Biochemist: The target is a SnoaL-like domain-containing protein from Actinomycetes, and its partner is a 65-residue minibinder.

The target sequence is MTDTPDDAPDSNPHENPPDTPPKPPALTPRTVLTRFHQAMRDKSADDLADLYAVDAVHEFPFSTPNFPPRFEGREAVRAGYRAAWGASPVRVADIADVTVHETADPAVIVAEQVVVGELPSREGTFTVPGLLVLRVEGGLITRCRDYMDGLGVARALGTPPS

The starting binder is PSLLEDVLLAHKKSESPKDYKIKKKEILDKYKKFKKENGIPDSEDDSDEETQKKFLAKEFLDRGI

The two are predicted to dock like this:
Amino acid sequence: MTDTPDDAPDSNPHENPPDTPPKPPALTPRTVLTRFHQAMRDKSADDLADLYAVDAVHEFPFSTPNFPPRFEGREAVRAGYRAAWGASPVRVADIADVTVHETADPAVIVAEQVVVGELPSREGTFTVPGLLVLRVEGGLITRCRDYMDGLGVARALGTPPS
Amino acid sequence: PSLLEDVLLAHKKSESPKDYKIKKKEILDKYKKFKKENGIPDSEDDSDEETQKKFLAKEFLDRGI
Repeated sequence: MTDTPDDAPDSNPHENPPDTPPKPPALTPRTVLTRFHQAMRDKSADDLADLYAVDAVHEFPFSTPNFPPRFEGREAVRAGYRAAWGASPVRVADIADVTVHETADPAVIVAEQVVVGELPSREGTFTVPGLLVLRVEGGLITRCRDYMDGLGVARALGTPPS
Repeated sequence: PSLLEDVLLAHKKSESPKDYKIKKKEILDKYKKFKKENGIPDSEDDSDEETQKKFLAKEFLDRGI
């Protein structure tokens, strides 16, 4: 009394499985934020831009006259940050006090943060608070509003001695 | 590409063609003035990255983080 197993192959091929391994899930907004902060510490415009969708928009709501008020597209992000970080004497020593707020839209987070900076010409650190509103779709930033405290950066770099 | 070319590309991608033309002239005029004030000859561009860094650090003081 033996049962013969039914192991006849299916002659009608399913499109499953492919020859490649399954794709990993898309990056979450929180994981993208972590990589965003690492790119800031590294001053890597390439690592930053690679987080953006090709047609993404990066805005600066507190705009200044000599810097673009927004970057339209990944390549504008790359170029703008190459210029800004390539020219800047600031070293980002840390991104501190990170508080992440999830919103009713799972694609959107709000991050409060404090940039801890150093200058090669001075001892000690300075701090600049900021806030990011990130929209992440398919593991890439599609919109970033960067509420950076440009006045705070300028004040820190020009602060008179006490 | 040079840092100055990166600045111009970012403005080009982010401004109307009319506003870009104005901004480009403003930036290049400021760069020429900066070179004169620092005793740097107005020769053909030899891709002096250090001069461009000094200029842009002054112009983008509040954006370097």

Where do they meet?

Structural biologist: The target's site includes a helix around Ala79 and Ala83, a loop carrying Asn66 and Phe67, and hydrophobic residues such as Val153 and Leu157. The binder approaches mainly with its first helix and its C-terminal loop. All the structures and binding effects we discuss are computed, not measured.

Biochemist: Does the binder mutation p.Phe60Thr improve binding?

Structural biologist: No, predicted binding is neither better nor worse, so the start remains the running best. In the binder's terminal loop, Phe60 rests against target Asn66 and Phe67. Threonine keeps only Phe67, which suggests that the contact with Asn66 contributes little.

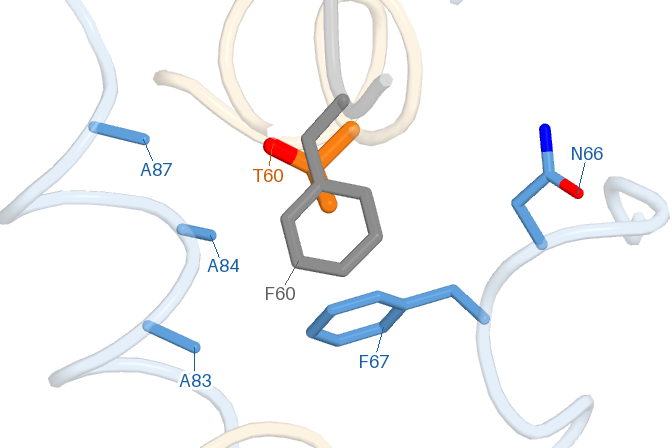
The p.Phe60Thr site, with the old side chain gray, the new one orange, and target residues including Asn66 and Phe67 blue. Here and below, any dashes link polar atoms that lie close in one sampled model; the text follows the consensus of the predictions, so the two can differ.

Biochemist: Would p.Lys13Leu be worth keeping?

Structural biologist: Yes, predicted binding improves greatly, and this candidate becomes the running best. Lys13, in the binder's first helix, only grazes target Glu72 and Ala76, whereas leucine settles against Glu75 and Ala76. A nonpolar side chain probably suits the alanine methyl and the glutamate's carbon chain better than flexible lysine does. Nearby, binder Ser14 trades a hydrogen bond with target Arg70 for one to the Glu72 backbone.

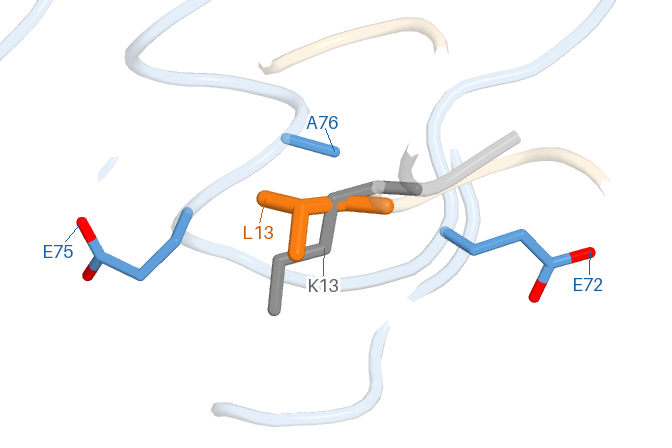
The p.Lys13Leu site with target Glu72, Glu75 and Ala76.

Biochemist: What does p.Leu9Trp do to binding?

Structural biologist: It weakens predicted binding, so Leu9 stays in the binder's first helix. Both side chains lie against target Ala79, and the binder even adds contacts with target Asn66 and Pro68 elsewhere. The contacts don't explain the decline.

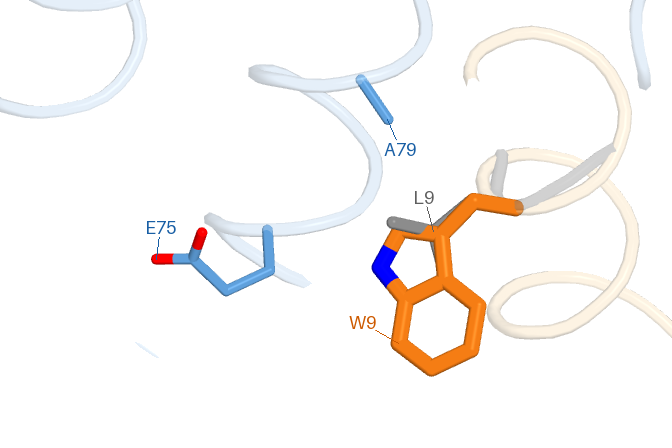
The p.Leu9Trp site with target Glu75 and Ala79.

Biochemist: Is the p.Ala10Phe candidate an improvement?

Structural biologist: No, it is a large predicted regression, and it is dropped. Ala10, in the binder's first helix, nestles against target Phe71 and Ala79. Phenylalanine finds no consistent contact, and binder Ser14 loses its hydrogen bond to the target's Arg70 backbone. The likely reading is that a ring cannot fit where the methyl group sits, and displaces the helix.

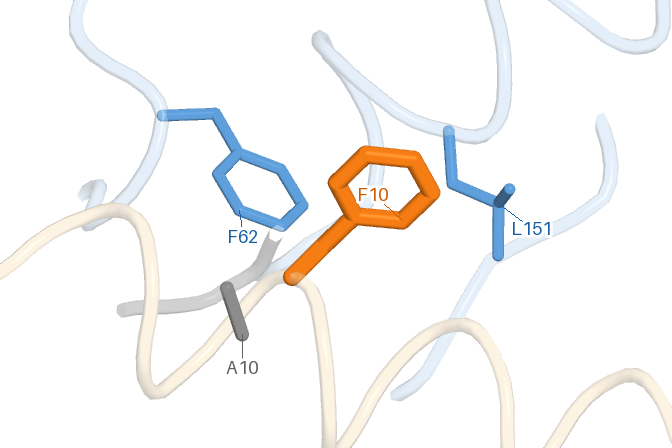
The p.Ala10Phe site, with the old binder overlaid on the new pose, and target Phe62 and Leu151.

Biochemist: If p.Gly64Leu were adopted, would it help?

Structural biologist: Yes, modelled binding improves, making this the running best. Gly64, in the binder's terminal loop, offers just a backbone hydrogen bond to target Ser88. Leucine preserves it and adds packing against target Ser88 and Leu157, plausibly covering nonpolar surface that glycine leaves bare.

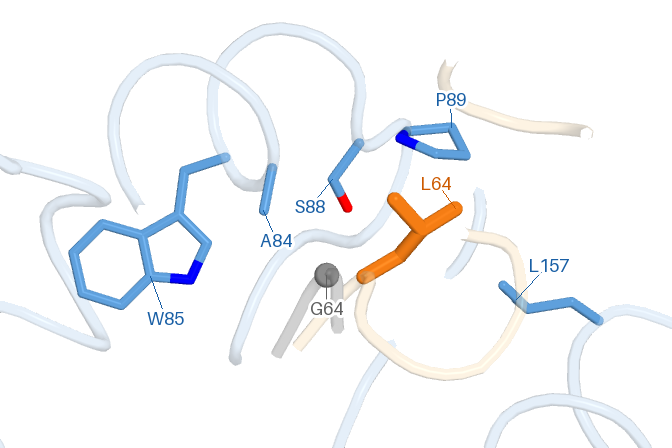
The p.Gly64Leu site with target Ala84, Ser88 and Leu157.

Biochemist: How does p.Leu3Glu affect binding?

Structural biologist: It is predicted to weaken it, so leucine stays. Near the start of the binder's first helix, Leu3 lies against target Gly86, while glutamate only brushes Ala83. That stretch of the target probably favors a nonpolar neighbor over a carboxylate that needs water or a polar partner.

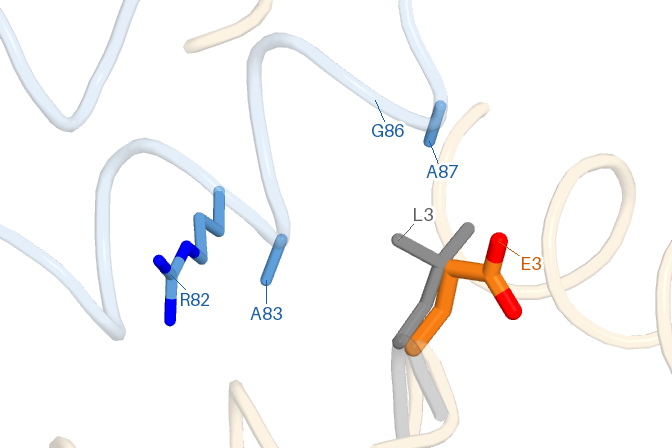
The p.Leu3Glu site with target Arg82, Ala83, Gly86 and Ala87.

Biochemist: Does p.Leu61Pro represent an improvement?

Structural biologist: Yes, computed binding is better, and proline joins the running best. Binder Leu61 contacts target Ala154 and Leu157, while proline contacts Ala154 and Thr159. Its neighbors adjust too: binder Glu59 gains a backbone hydrogen bond to target Ser162, and binder Phe60 exchanges target Asn66 for Ala83 and Ala84. Proline restricts the backbone, so it may hold the terminal loop in a shape that suits the site.

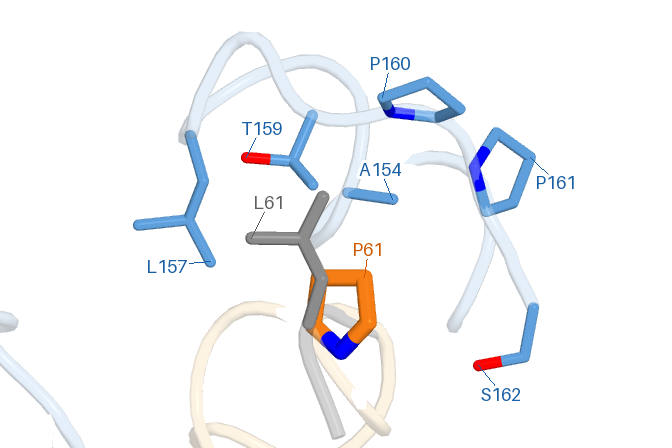
The p.Leu61Pro site with target Ala154, Leu157, Thr159 and Ser162.

Biochemist: Is p.Leu9Met worth adopting?

Structural biologist: Not especially; predicted binding barely changes, and the running best stands. Methionine meets target Ala79 just as leucine does, consistent with an exchange between hydrophobic side chains of similar size.

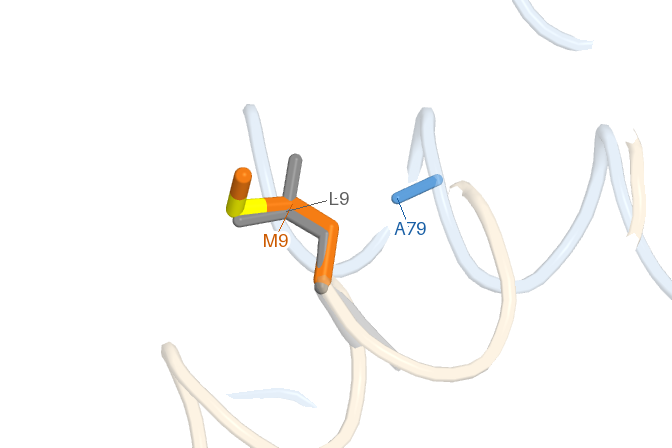
The p.Leu9Met site with target Ala79.

Biochemist: What does p.Lys53Arg do?

Structural biologist: Nothing notable; modelled binding holds steady, and lysine stays. From the binder's third helix, Lys53 touches target Gly86 and Ala87, while arginine touches only Ala87. Both are long and positive, and neither makes a salt bridge to the target, so there seems little to choose between them.

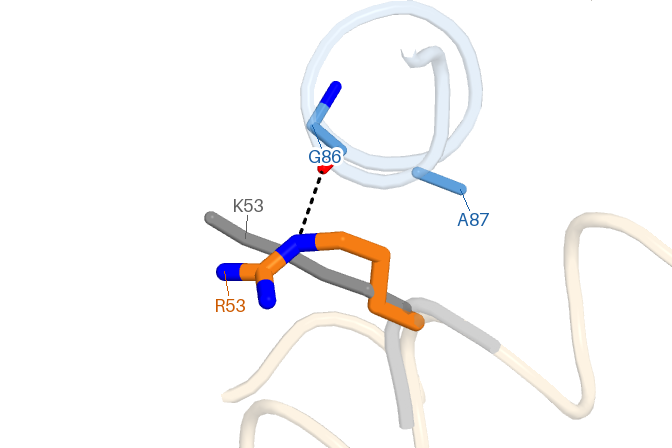
The p.Lys53Arg site with target Gly86 and Ala87.

Biochemist: Does p.Lys23Leu improve on the running best?

Structural biologist: No, it is predicted to bind about equally, and it is set aside. In the running best, Lys23 of the binder's second helix only skims target Pro65, and leucine makes no lasting contact. The position appears peripheral.

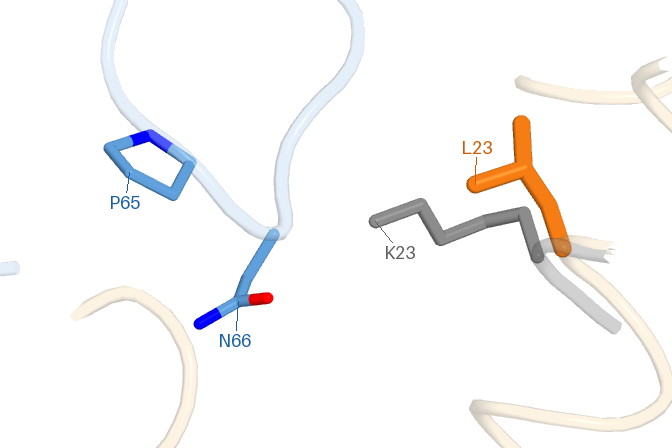
The p.Lys23Leu site with target Pro65 and Asn66.

Biochemist: Would p.Val7Trp be worth carrying forward?

Structural biologist: Not especially; expected binding is much the same, so valine stays. Val7, in the binder's first helix, hardly reaches target Ala83, whereas tryptophan spreads across Phe67, Pro68, Phe71, Gly80 and Ala83. However, binder Ser14 and Glu59 lose hydrogen bonds to target Arg70 and Ser162, respectively. Those losses may cancel the extra packing.

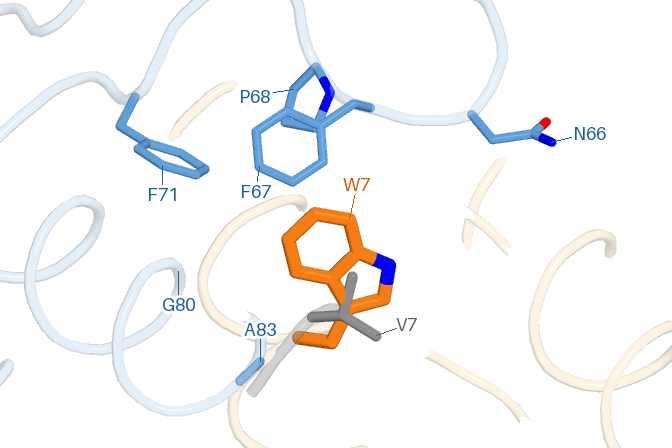
The p.Val7Trp site with target Phe67, Pro68, Phe71, Gly80 and Ala83.

Biochemist: What happens to binding with p.Glu59Leu?

Structural biologist: It holds steady in the prediction, and glutamate is retained. At the end of the binder's third helix, either residue leans on target Asn66 and hydrogen-bonds through its own backbone to target Asn66 and Ser162. Those bonds need no particular side chain, which may explain the tolerance.

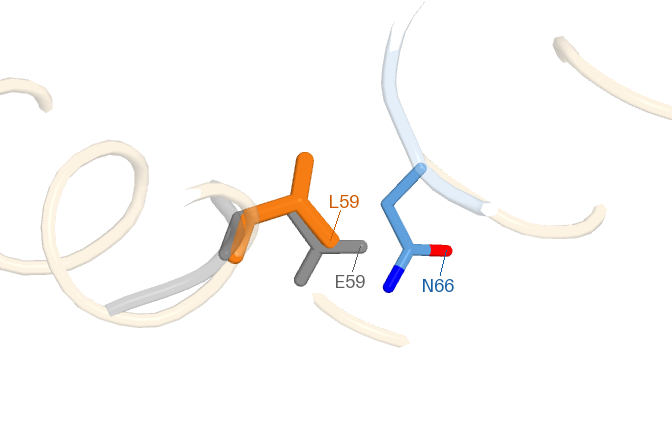
The p.Glu59Leu site with target Asn66.

Biochemist: Is p.Ala57Leu an improvement?

Structural biologist: No, computed binding is neither better nor worse, so alanine stays. Ala57, in the binder's third helix, has only a glancing contact with target Ala87, and leucine's contacts with Leu157 and Thr159 are just as faint. Contacts elsewhere come and go, with no apparent net benefit.

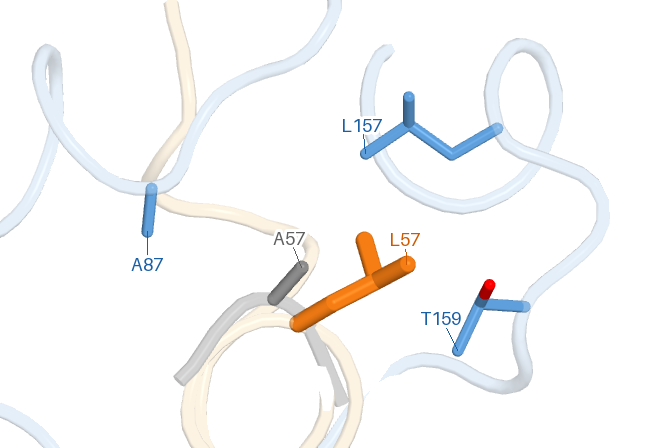
The p.Ala57Leu site with target Ala87, Leu157 and Thr159.

Biochemist: If p.Asp62Met were adopted, would it be worth keeping?

Structural biologist: Not particularly; predicted binding hardly moves, and the running best is unchanged. Asp62, in the binder's terminal loop, touches target Thr64 and Gly150 and hydrogen-bonds to Ser162. Methionine gives up that bonding but adds target Leu151 and Pro161. It looks like an even trade of polar for nonpolar interactions.

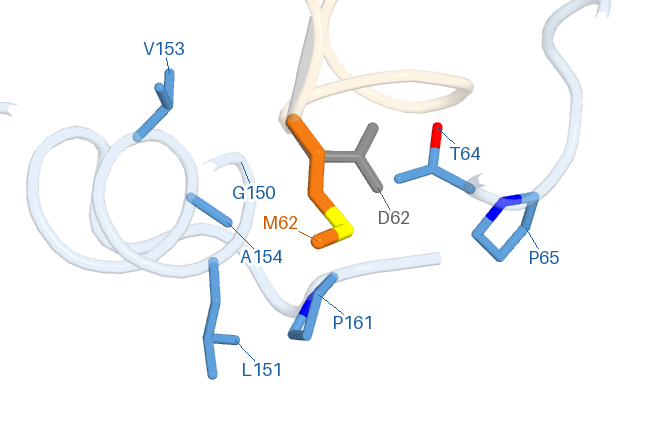
The p.Asp62Met site with target Thr64, Gly150, Leu151 and Pro161.

Biochemist: What does p.Leu9Gln do to binding?

Structural biologist: Nothing notable in the prediction, so leucine remains. Glutamine still lies against target Ala79, although binder Asp6 loses its own contact there. Evidently binder position 9 need not be strictly hydrophobic.

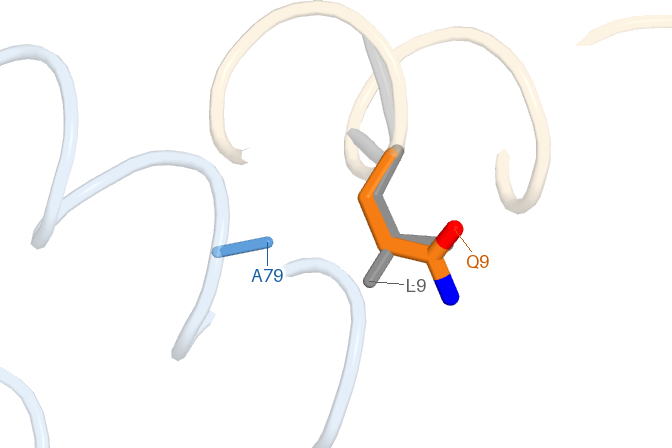
The p.Leu9Gln site with target Ala79.

Biochemist: Does p.Leu64Phe improve binding?

Structural biologist: No, it is a predicted regression, and leucine stays. In the running best, binder Leu64 fits among target Ala84, Ala87, Ser88 and Leu157. Phenylalanine keeps the backbone hydrogen bond to Ser88 but loses Leu157, and binder Glu59 loses its backbone bonds to target Asn66 and Ser162. The larger, flat ring may push the loop out of place.

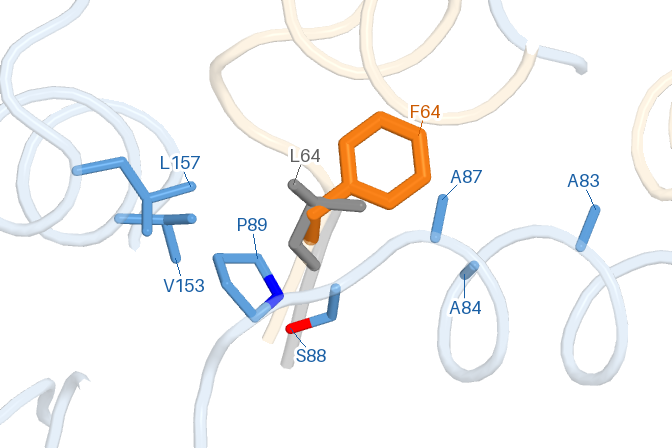
The p.Leu64Phe site with target Ala84, Ala87, Ser88 and Leu157.

Biochemist: Would p.Leu9Pro be worth adopting?

Structural biologist: No, modelled binding declines sharply, and the candidate is discarded. Proline scarcely reaches target Ala79, while binder Asp6 and Ala10 lose contact with target Ala79 and Phe71, respectively. Proline lacks the backbone amide hydrogen that a helix relies on, so it probably distorts the first helix.

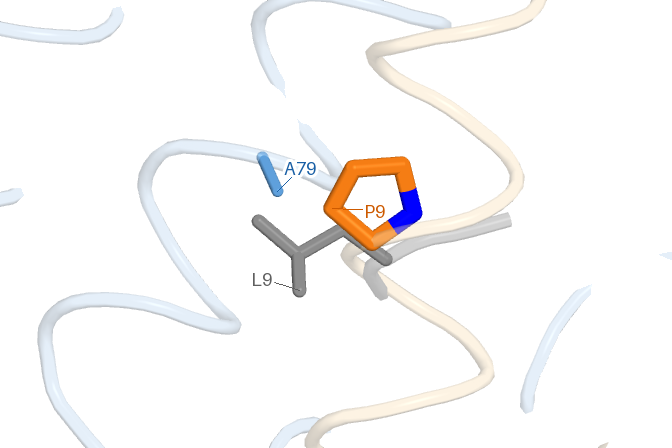
The p.Leu9Pro site with target Ala79.

Biochemist: What is the effect of p.Leu64Thr?

Structural biologist: It greatly weakens predicted binding, so leucine is kept. Threonine loses leucine's packing and the backbone hydrogen bond to target Ser88, leaving only a light touch on Trp85. Binder Phe60 also parts from target Ala83 and Ala84. A short, polar, beta-branched side chain seems unable to keep this loop seated.

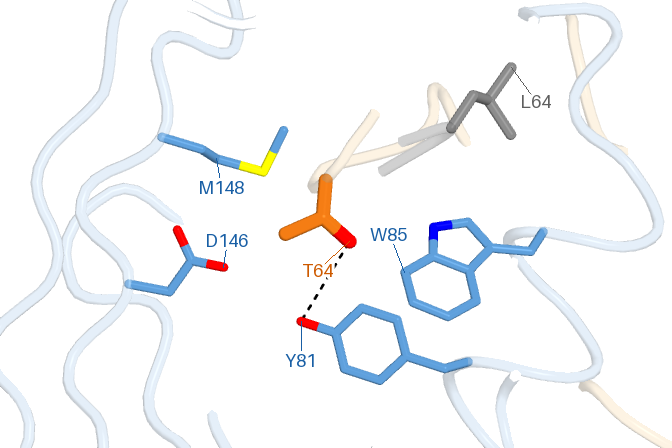
The p.Leu64Thr site, with the old binder overlaid on the new pose, and target Tyr81, Trp85, Asp146 and Met148.

Biochemist: Which candidate is best overall?

Structural biologist: The one combining p.Lys13Leu, p.Gly64Leu and p.Leu61Pro. It is predicted to bind far better than the start, and its interface is modelled with confidence.

Its sequence is PSLLEDVLLAHKLSESPKDYKIKKKEILDKYKKFKKENGIPDSEDDSDEETQKKFLAKEFPDRLI

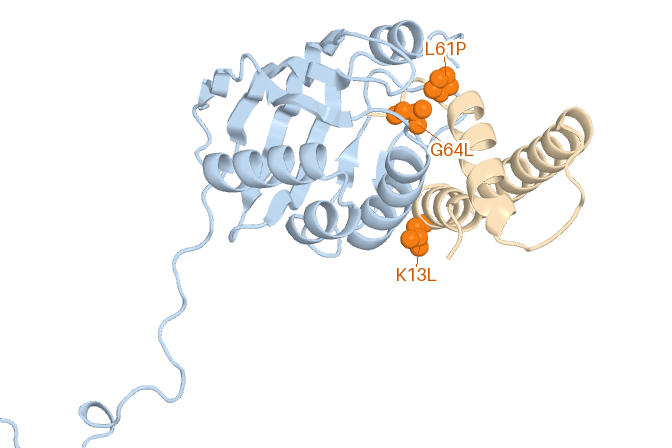
The whole final complex, with the target pale blue, the binder pale orange, and side chains that differ from the start as orange spheres.

Biochemist: So what does this target want from a binder?

Structural biologist: The predictions favor closely fitting nonpolar side chains in two regions. On the binder's first helix, that means leucine at 13 against target Glu75 and Ala76, leucine at 3 against Gly86, and a small alanine at 10 against Phe71 and Ala79. In the binder's terminal loop, they favor proline at 61 and leucine at 64, which reaches target Leu157.

Binder Ser14, Arg63 and Ile65 also carry the modelled interface. Ser14 hydrogen-bonds to a target strand, Arg63 lies against target Phe60, Phe67 and Met148, and Ile65 sits among target valines, though no candidate tests alternatives there. Binder positions 7, 23, 53, 57, 59, 60 and 62 each tolerate the replacement tried without a predicted gain, even when it adds contacts.

The predictions argue against glutamate at binder position 3, a bulky ring at 10, tryptophan or especially proline at 9, and glycine, phenylalanine or threonine in place of leucine at 64.